The site on interleukin-1 from Salvator merianae posed a problem of mixed chemistry: its loops and helices set acids and lysines beside leucines, histidines and a tryptophan. An antibody Fv had to cover the greasy patches without leaving buried charges unpaired. All structures and binding outcomes here were computed, and none was measured.

Target: MESHKEIVDEKLEHLFKHFHEPAGREELLHEPWLYQIWDINQKFLFLKNDVLIAEPLNSNTGDLITLVPNRCIKQTNEKIFPIFMGSQDETQTLCCEDSGSGQPNLKFVKEHIMSLYKECQECKKFTFYAKSEGSKETCSFESAEFPGWFLSTSSESSKPVGLSHQGGADITLFYFEEKKQL

Starting Fv: VH: QVQLQESGPGLVKPSETLSLTCTVSGGSLSGAKWSWIRQPPGKGLEWIGYIDYSGYTDYNPSLKSRVTISVDTAKNQFSLNLNSVTAADTAVYYCARAAYPYRQSSPRIRGIDVWGQGTPVTVSS VL: DIVMTQSPLSLPVTPGEPASMSCRSSQSLLPYNDINYLDWYLQKPGQSPQLLIYLNSKRASGVSDRFSGSGSGTNFTLKISRVEAEDVGVYYCMQTLLYPRTFGPGTKVDIK

A model of the two together, with the target as the first chain:
Amino acid sequence: MESHKEIVDEKLEHLFKHFHEPAGREELLHEPWLYQIWDINQKFLFLKNDVLIAEPLNSNTGDLITLVPNRCIKQTNEKIFPIFMGSQDETQTLCCEDSGSGQPNLKFVKEHIMSLYKECQECKKFTFYAKSEGSKETCSFESAEFPGWFLSTSSESSKPVGLSHQGGADITLFYFEEKKQL
Amino acid sequence: QVQLQESGPGLVKPSETLSLTCTVSGGSLSGAKWSWIRQPPGKGLEWIGYIDYSGYTDYNPSLKSRVTISVDTAKNQFSLNLNSVTAADTAVYYCARAAYPYRQSSPRIRGIDVWGQGTPVTVSS
Amino acid sequence: DIVMTQSPLSLPVTPGEPASMSCRSSQSLLPYNDINYLDWYLQKPGQSPQLLIYLNSKRASGVSDRFSGSGSGTNFTLKISRVEAEDVGVYYCMQTLLYPRTFGPGTKVDIK
């Protein structure tokens, strides 16, 4: 068999280690790592007109997403990782808000992801709990603001990324991989 | 081609504020970290800080208490204010672009790909 | 802050011959088996610096293939395969791993 790829727990541990070691001092800042994210049906996340869409690859890989630890939510379970998810240029952060319809709404907000990191507040509406789920290689992203609601893609292509309960028609399991260079 | 040009007074009195402006031509302010770097006479380069299109700033901790970088998107400009200057602030000041590609197929340059011409600033009575 | 050092500080060269210079960092610039976050810049006399090499080994647009970067972790080398008169100036390395960005002190290349 070919060499094993890094599992979700290891990827997330390395992300958190990146932000906490060796710097360890708040005035020294790492740049956020950039990740390609795709669902278990091979639909990749793309940012189109400020809307996050899931669709199969064309000639290129999907857009890159920044993942940044939320260092201000205490990690009570070492296998559940509180994170922010942002645009590649760092200027927008994915936010979960009450829609008034009984379902939470997912959108990018003009909030710089490193401002959230520096301010060190709970910021539950910007926070997702990342954890290994389904397999060692797949991850779920649960909204901290709306427990039981997860980052999700439609079973149909080219639909907006949203929030859903697990176990329905929508896909809540993802792969992700850091893109270290272009 | 993106080009950067510094402007501002070349002589500043001690304890006053150094103010410089960088005009960006041939491109948009979006998608880059617009930076200031200085070089004291006969010495090396010191990174001062950057601003992005959203107004987010990050400053060298050695200067953070005295520095402000701002952006004027309508004029396609960004600026440096350095308060309470001393002779140690005498330097050539460069504005610079740290390009940050939006698409995966573009080269990811984390450093500086475009430099202004530099403007000498002397702090003297 | 990551401290960058360079050697030699002064490098006399003869046109047509190879040249080599070193840059060292106070901590590894190769996080988690990624790529080395190091740039090289040339400041010709009377000019602004210009980017030569980014990510340790990639040449910037328009840079001659006479320039090459190598090394890893904390130890890096810039080589010029055949020195030309227009190569004189000060060569700076800069780390791009952390903010603040930090430069080495420079290697001044002069014709003998």
């Amino acid at each position: 068999m070919e060499s094993h790829k890094e599992i979700v727990d290891e990827k997330l541990e390395h992300l958190f280690k990146h932000f906490h070691e060796p710097a360890g001092r708040e005035e020294l800042l790492h740049e956020p790592w950039l990740y390609q994210i795709w669902d278990i049906n091979q639909k990749f996340l793309f940012l189109k007109n400020d809307v996050l869409i899931a669709e199969p690859l064309n000639s290129n890989t999907g857009d890159l997403i920044t993942l940044v630890p939320n260092r201000c939510i205490k990690q009570t379970n070492e296998k559940i990782f509180p994170i922010f998810m942002g645009s590649q240029d760092e200027t927008q952060t994915l936010c979960c808000e009450d829609s008034g319809s009984g379902q939470p709404n997912l959108k990018f907000v003009k909030e710089h992801i490193m401002s959230l990191y520096k301010e060190c507040q709970e910021c539950k509406k910007f926070t997702f709990y990342a954890k290994s789920e389904g397999s060692k290689e797949t991850c779920s992203f649960e909204s901290a603001e709306f427990p039981g609601w997860f980052l999700s893609t439609s079973s149909e292509s080219s639909k907006p990324v949203g929030l859903s309960h697990q176990g329905g028609a929508d896909i809540t399991l993802f792969y992700f991989e850091e893109k270290k260079q272009l | 081609q993106v080009q950067l040009q510094e402007s501002g007074p070349g002589l500043v009195k001690p304890s006053e504020t150094l103010s410089l402006t960088c005009t960006v031509s041939g491109g948009s302010l979006s998608g880059a970290k617009w930076s200031w770097i200085r070089q004291p006479p006969g010495k090396g380069l010191e990174w001062i800080g950057y601003i992005d299109y959203s107004g987010y700033t990050d400053y060298n901790p050695s200067l953070k208490s005295r520095v402000t970088i701002s952006v004027d998107t309508a004029k396609n400009q960004f600026s440096l204010n350095l308060n309470s200057v001393t002779a140690a602030d005498t330097a050539v000041y460069y504005c610079a672009r740290a390009a940050y590609p939006y698409r995966q197929s573009s080269p990811r340059i984390r450093g500086i790909d475009v430099w202004g011409q530099g403007t000498p600033v002397t702090v003297s009575s | 802050d990551i401290v960058m050092t360079q050697s030699p500080l002064s490098l006399p060269v003869t046109p047509g011959e190879p040249a080599s210079m070193s840059c060292r960092s106070s901590q590894s610039l190769l996080p988690y088996n990624d790529i080395n976050y190091l740039d090289w810049y040339l400041q010709k006399p009377g000019q602004s610096p210009q980017l030569l090499i980014y990510l340790n080994s990639k040449r910037a647009s328009g840079v001659s293939d006479r320039f090459s970067g190598s090394g890893s972790g904390t130890n890096f080398t810039l080589k010029i395969s055949r020195v030309e008169a227009e190569d004189v100036g000060v060569y700076y390395c800069m780390q791009t791993l952390l903010y603040p960005r930090t430069f080495g002190p420079g290697t001044k290349v002069d014709i003998k």

HC and LC mark the binder's heavy and light chains, each numbered sequentially; residues without a prefix belong to the target. Initially, HC Lys33, HC Arg110 and LC Arg101 formed salt bridges around Glu31, while CDR-H2 lay against His112 and CDR-L1 near Lys180.

The call for HC Y100F with LC K58N was that predicted binding went up. In CDR-H3, removing the tyrosine hydroxyl ended a hydrogen bond to Glu90, and in CDR-L2 the asparagine gave up a faint contact with Gln181. Neither new residue touched the target steadily, so any benefit was probably indirect: LC Asn33 now hydrogen-bonded to Glu178 and rested against Lys180. This variant became the current lead.

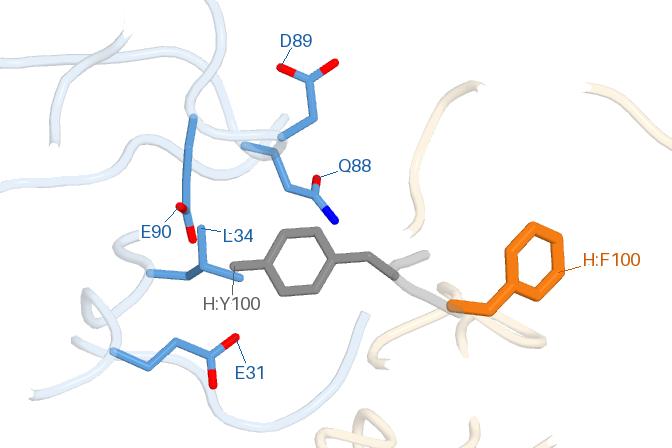
HC Y100F near Glu31, Asp89 and Glu90, with the old side chain gray, the new one orange and target residues blue. Throughout, dashed lines are the polar contacts of just the one model drawn; the text counts only contacts that most of the models share.

Taken as a set, LC Y32H, I35Q, T96N and L98E appeared to disfavor modelled binding strongly. LC Tyr32 had lain against His14, LC Ile35 against Lys180 and LC Leu98 against Leu28 and His30, while LC Thr96 grazed Glu31. No reliable complex emerged. Making these contacts more polar may have cost hydrophobic burial.

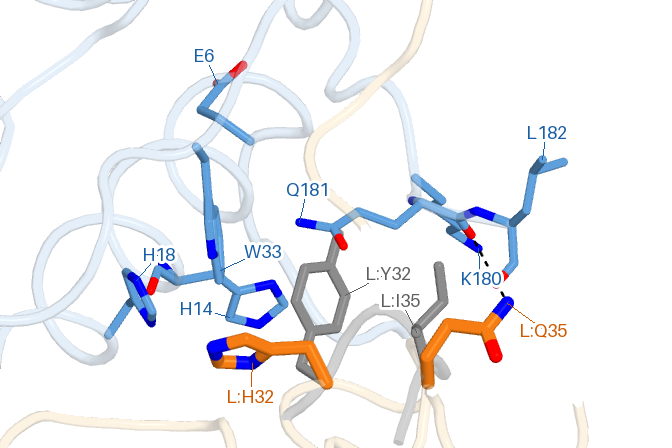
LC Y32H and I35Q with His14, Trp33 and Lys180.

For the LC N33R and Y99W variant, predicted binding deteriorated sharply, and its placement was uncertain. LC Asn33 had bonded to Glu178; arginine could in principle pair with that acid, but would also bring positive charge beside Lys180. In CDR-L3, LC Tyr99 had made a backbone hydrogen bond with Leu29 and leaned on Glu31, where tryptophan may have been too bulky.

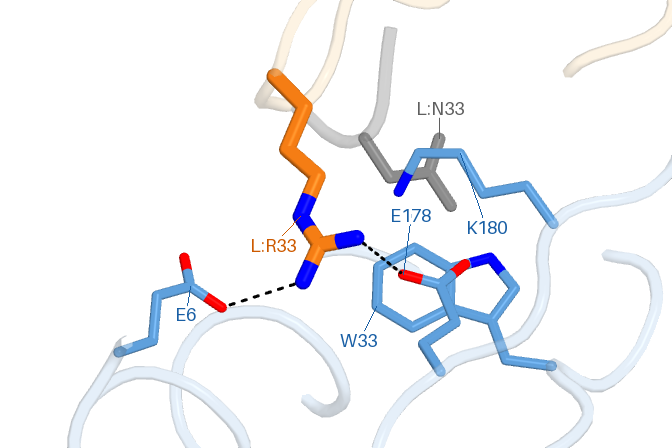
LC N33R with Glu178 and Lys180.

Next to the current lead, the variant with HC R110Y and LC Y37D, Y99S and R101I was predicted to bind far worse. It had no dependable pose. Both arginines that paired with Glu31 were gone, along with the LC Tyr99 ring against it and a light touch from LC Tyr37 on Trp33. Leaving that carboxylate short of partners was a plausible cause.

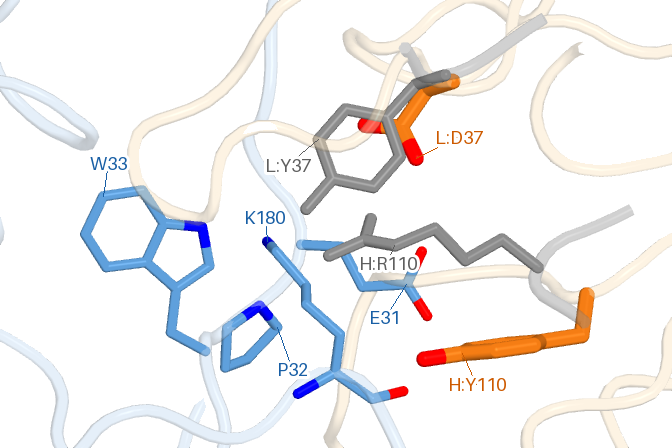
HC R110Y and LC Y37D near Glu31 and Trp33, overlaid on the lead's pose.

Once HC D58W and LC Y32L were in the sequence, expected affinity was about unchanged. HC Asp58 in CDR-H2 had only brushed Leu29 and Lys118, whereas tryptophan covered Glu27, Leu28 and Leu29. The LC leucine kept the His14 contact and added Lys17. Both positions seemed to accept nonpolar replacements, but the extra contact brought no clear gain, and the lead was kept.

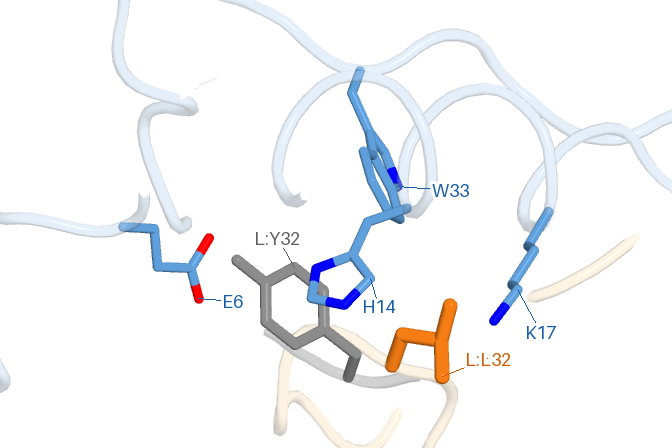
LC Y32L with His14 and Lys17.

The estimate was that HC Y56T, Q104M and S106Q with LC Y99S weakened binding greatly. HC Tyr56 had spread across His112, Met114 and Ser115, and LC Tyr99 against Glu31; the two CDR-H3 residues had been marginal. The variant could not be placed with confidence, perhaps because small hydroxyl side chains could not replace two broad rings.

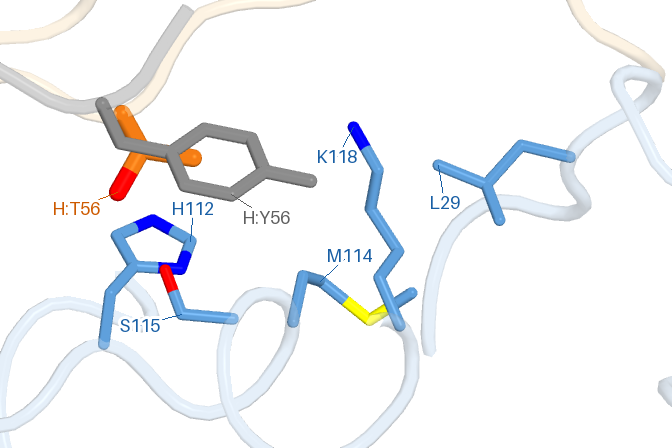
HC Y56T near His112, Met114 and Ser115, overlaid on the lead's pose.

For HC D58P with S105T, the computed call was binding sharply down. Proline lost the aspartate's slight contacts, and threonine just reached Thr61. HC Lys64 gained a salt bridge to Glu27, but HC Pro61 left that residue, HC Arg108 left Leu34 and LC Asn33 left Lys180. Proline may have distorted the backbone flanking CDR-H2.

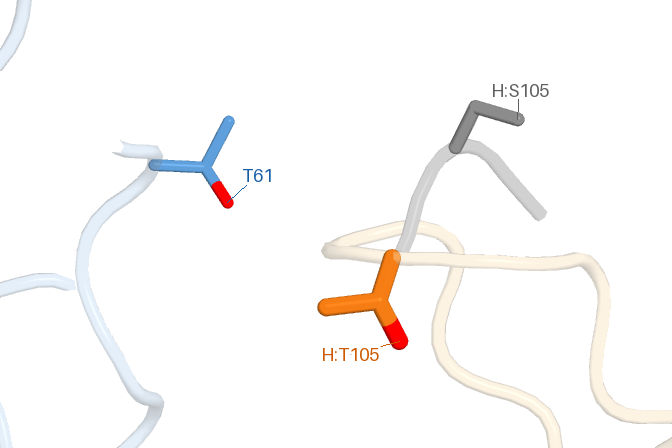
HC S105T beside Thr61, with the old binder overlaid on the new pose.

Together, HC D52E and P107V with LC Y32F and N33Y appeared to be strongly unfavorable in the model, which found no trustworthy pose. HC Asp52 had hydrogen-bonded to His112 and LC Asn33 to Glu178, and longer side chains may have spoiled both geometries. The changes to LC Tyr32 on His14 and HC Pro107 at the edge of Gln181 could not be judged separately.

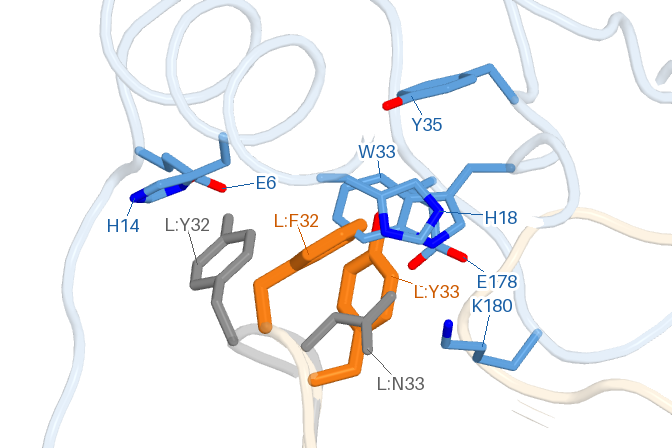
LC Y32F and N33Y near His14, Glu178 and Lys180, overlaid on the lead's pose.

With HC S54Y and LC L98M, computed binding fell steeply, and no convincing arrangement remained. HC Ser54 had sat against Thr91, possibly with no room for a ring. Methionine preserved the hydrophobicity of LC Leu98 but not the branched shape that had met Leu28 and His30.

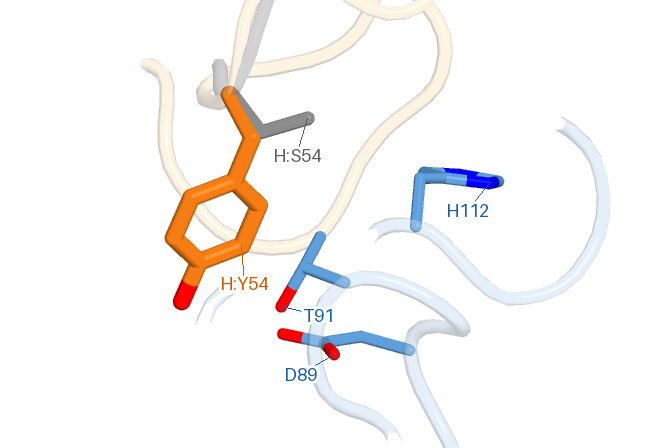
HC S54Y near Thr91 and His112, overlaid on the lead's pose.

Compared with the current lead, LC I35W with Y37F was predicted to bind much worse. The tryptophan traded Lys180 for Gln181 and Leu182, hydrogen-bonding to the Gln181 backbone, and the phenylalanine went from grazing Trp33 to touching Gln181. Meanwhile HC Lys33 lost its salt bridge to Glu31 and LC Asn33 its bond to Glu178. New packing at the target's tail apparently did not repay those losses.

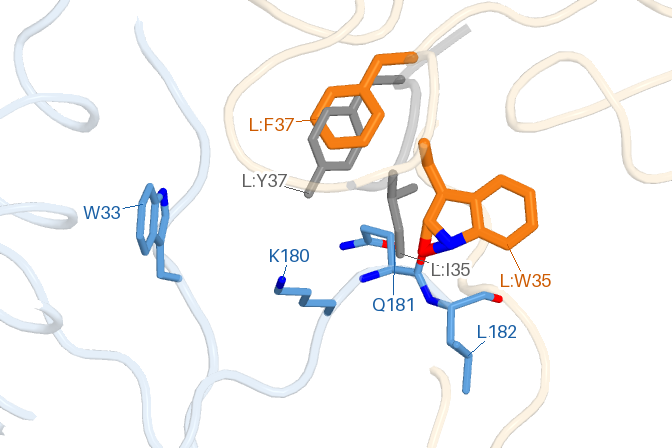
LC I35W and Y37F with Trp33, Lys180, Gln181 and Leu182.

After HC Y56L, Y102F and S106K and LC I35V went in, expected affinity was far lower and the pose unresolved. HC Tyr102 and HC Ser106 had made little or no contact. The likelier costs were losing the HC Tyr56 ring over His112 and Met114 and shortening LC Ile35 against Lys180.

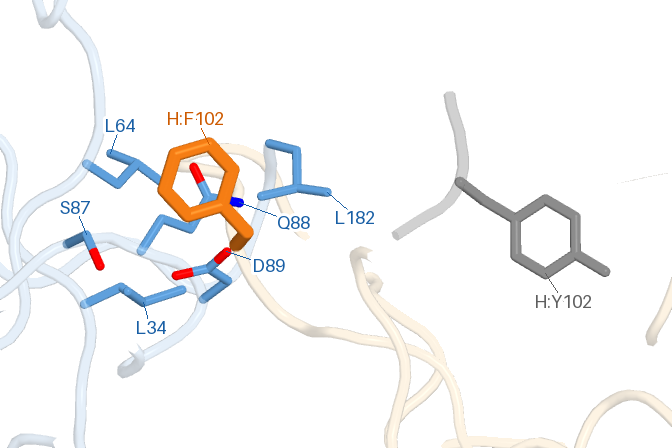
HC Y102F near Leu64, Gln88 and Asp89, overlaid on the lead's pose.

The prediction was that HC Q104M with LC L98I weakened binding. Methionine merely exchanged one set of glancing contacts for another, while isoleucine kept His30 but lost Leu28. LC Asn33 also let go of Glu178, and LC Asp34 came close to that like charge. Even an isomer of leucine seemed an imperfect fit here.

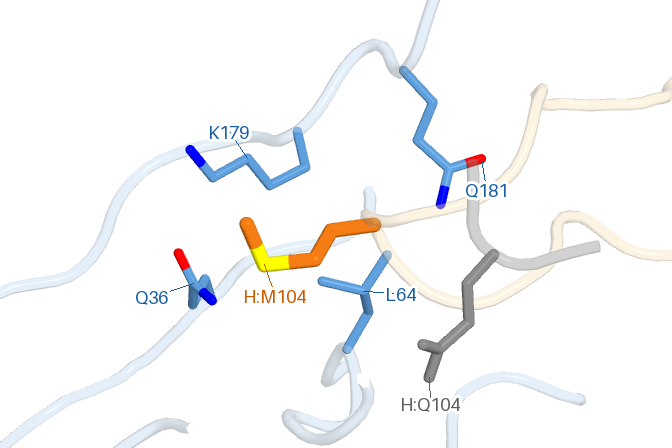
HC Q104M near Gln36, Leu64 and Lys179, with the old binder overlaid on the new pose.

For HC Y53S and P107G with LC Y32R and N33D, the call was predicted binding down. The LC arginine left His14 for Trp33 and a salt bridge with Glu178, while the aspartate, perhaps repelled by that acid, made no lasting contact. The HC substitutions gave up Thr91 and a slight touch on Gln181. The pose shifted, and HC Arg110 lost its salt bridge to Glu31.

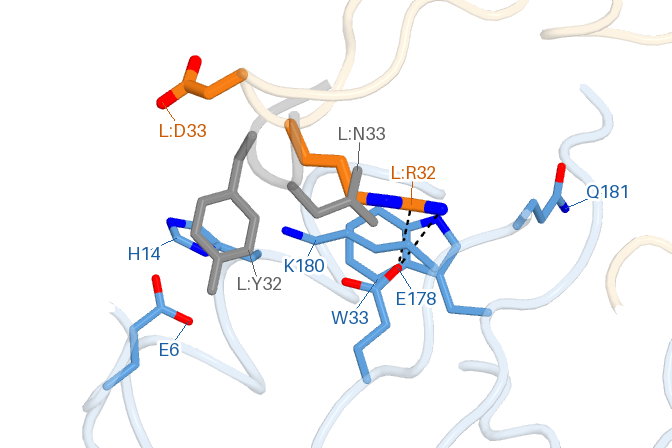
LC Y32R and N33D with His14, Trp33 and Glu178.

As a pair, HC I109R and LC P31E appeared to favor computed binding. HC position 109 had no stable contact before or after. In CDR-L1, glutamate reached where proline had not, hydrogen-bonding to His18 and lying against both His18 and Trp33; LC Tyr37 also gained a hydrogen bond to Trp33. This new foothold was the likeliest explanation, and the variant became the current lead.

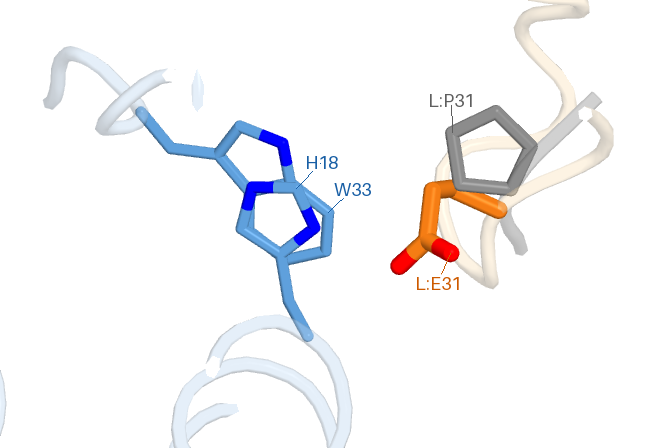
LC P31E with His18 and Trp33.

For the HC D58V, Q104N, R108N and G111A variant, predicted binding improved. Valine exchanged the aspartate's salt bridge with Lys118, present in this lead, for nonpolar contact with Leu29. HC Asn108 stayed against Gln181 as arginine had, and HC positions 104 and 111 remained off the target. The contacts did not clearly explain the gain, but all four mutations were carried forward.

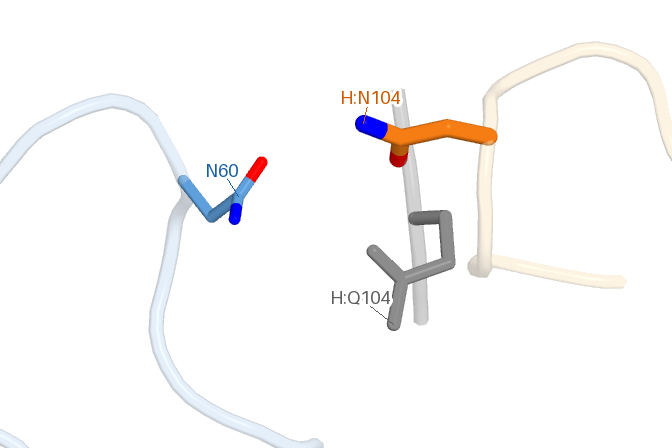
HC Q104N near Asn60.

That variant was the best overall, with a confidently modelled interface and predicted binding far better than the start: VH: QVQLQESGPGLVKPSETLSLTCTVSGGSLSGAKWSWIRQPPGKGLEWIGYIDYSGYTVYNPSLKSRVTISVDTAKNQFSLNLNSVTAADTAVYYCARAAFPYRNSSPNRRAIDVWGQGTPVTVSS VL: DIVMTQSPLSLPVTPGEPASMSCRSSQSLLEYNDINYLDWYLQKPGQSPQLLIYLNSNRASGVSDRFSGSGSGTNFTLKISRVEAEDVGVYYCMQTLLYPRTFGPGTKVDIK

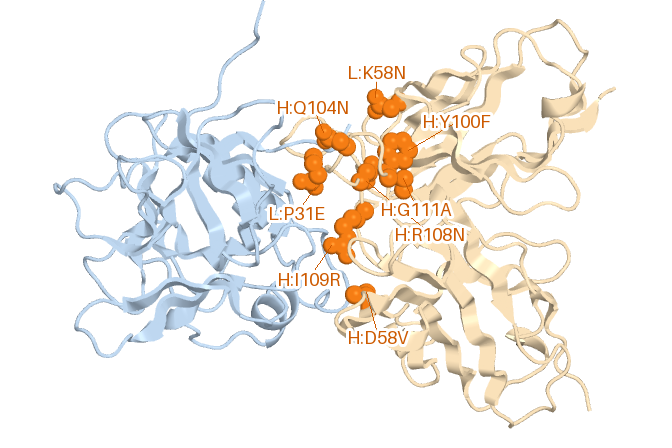
The final complex, with the target pale blue, the binder pale orange and side chains changed from the start as orange spheres.

The predictions favored positive charge around Glu31, from HC Lys33 and LC Arg101 with HC Arg110 alongside, and the LC Tyr99 ring against it. They favored a short acid at HC 52 for His112, an aromatic at HC 56 over His112 and Met114, and HC Tyr53 and a small HC Ser54 at Thr91. The Leu28 to His30 stretch suited LC Leu98 and HC Val58. CDR-L1 did best with LC Glu31 for His18, neutral LC Asn33 for Glu178, LC Ile35 for Lys180 and LC Tyr37 for Trp33. In the final model, HC Arg109 also reached the Asp89 backbone.

Variants fared poorly in the predictions when they removed partners of Glu31, replaced LC Asn33 or LC Leu98, shrank HC Tyr56 or put proline at HC 58. Every mutation came with others, so these preferences remained inferences.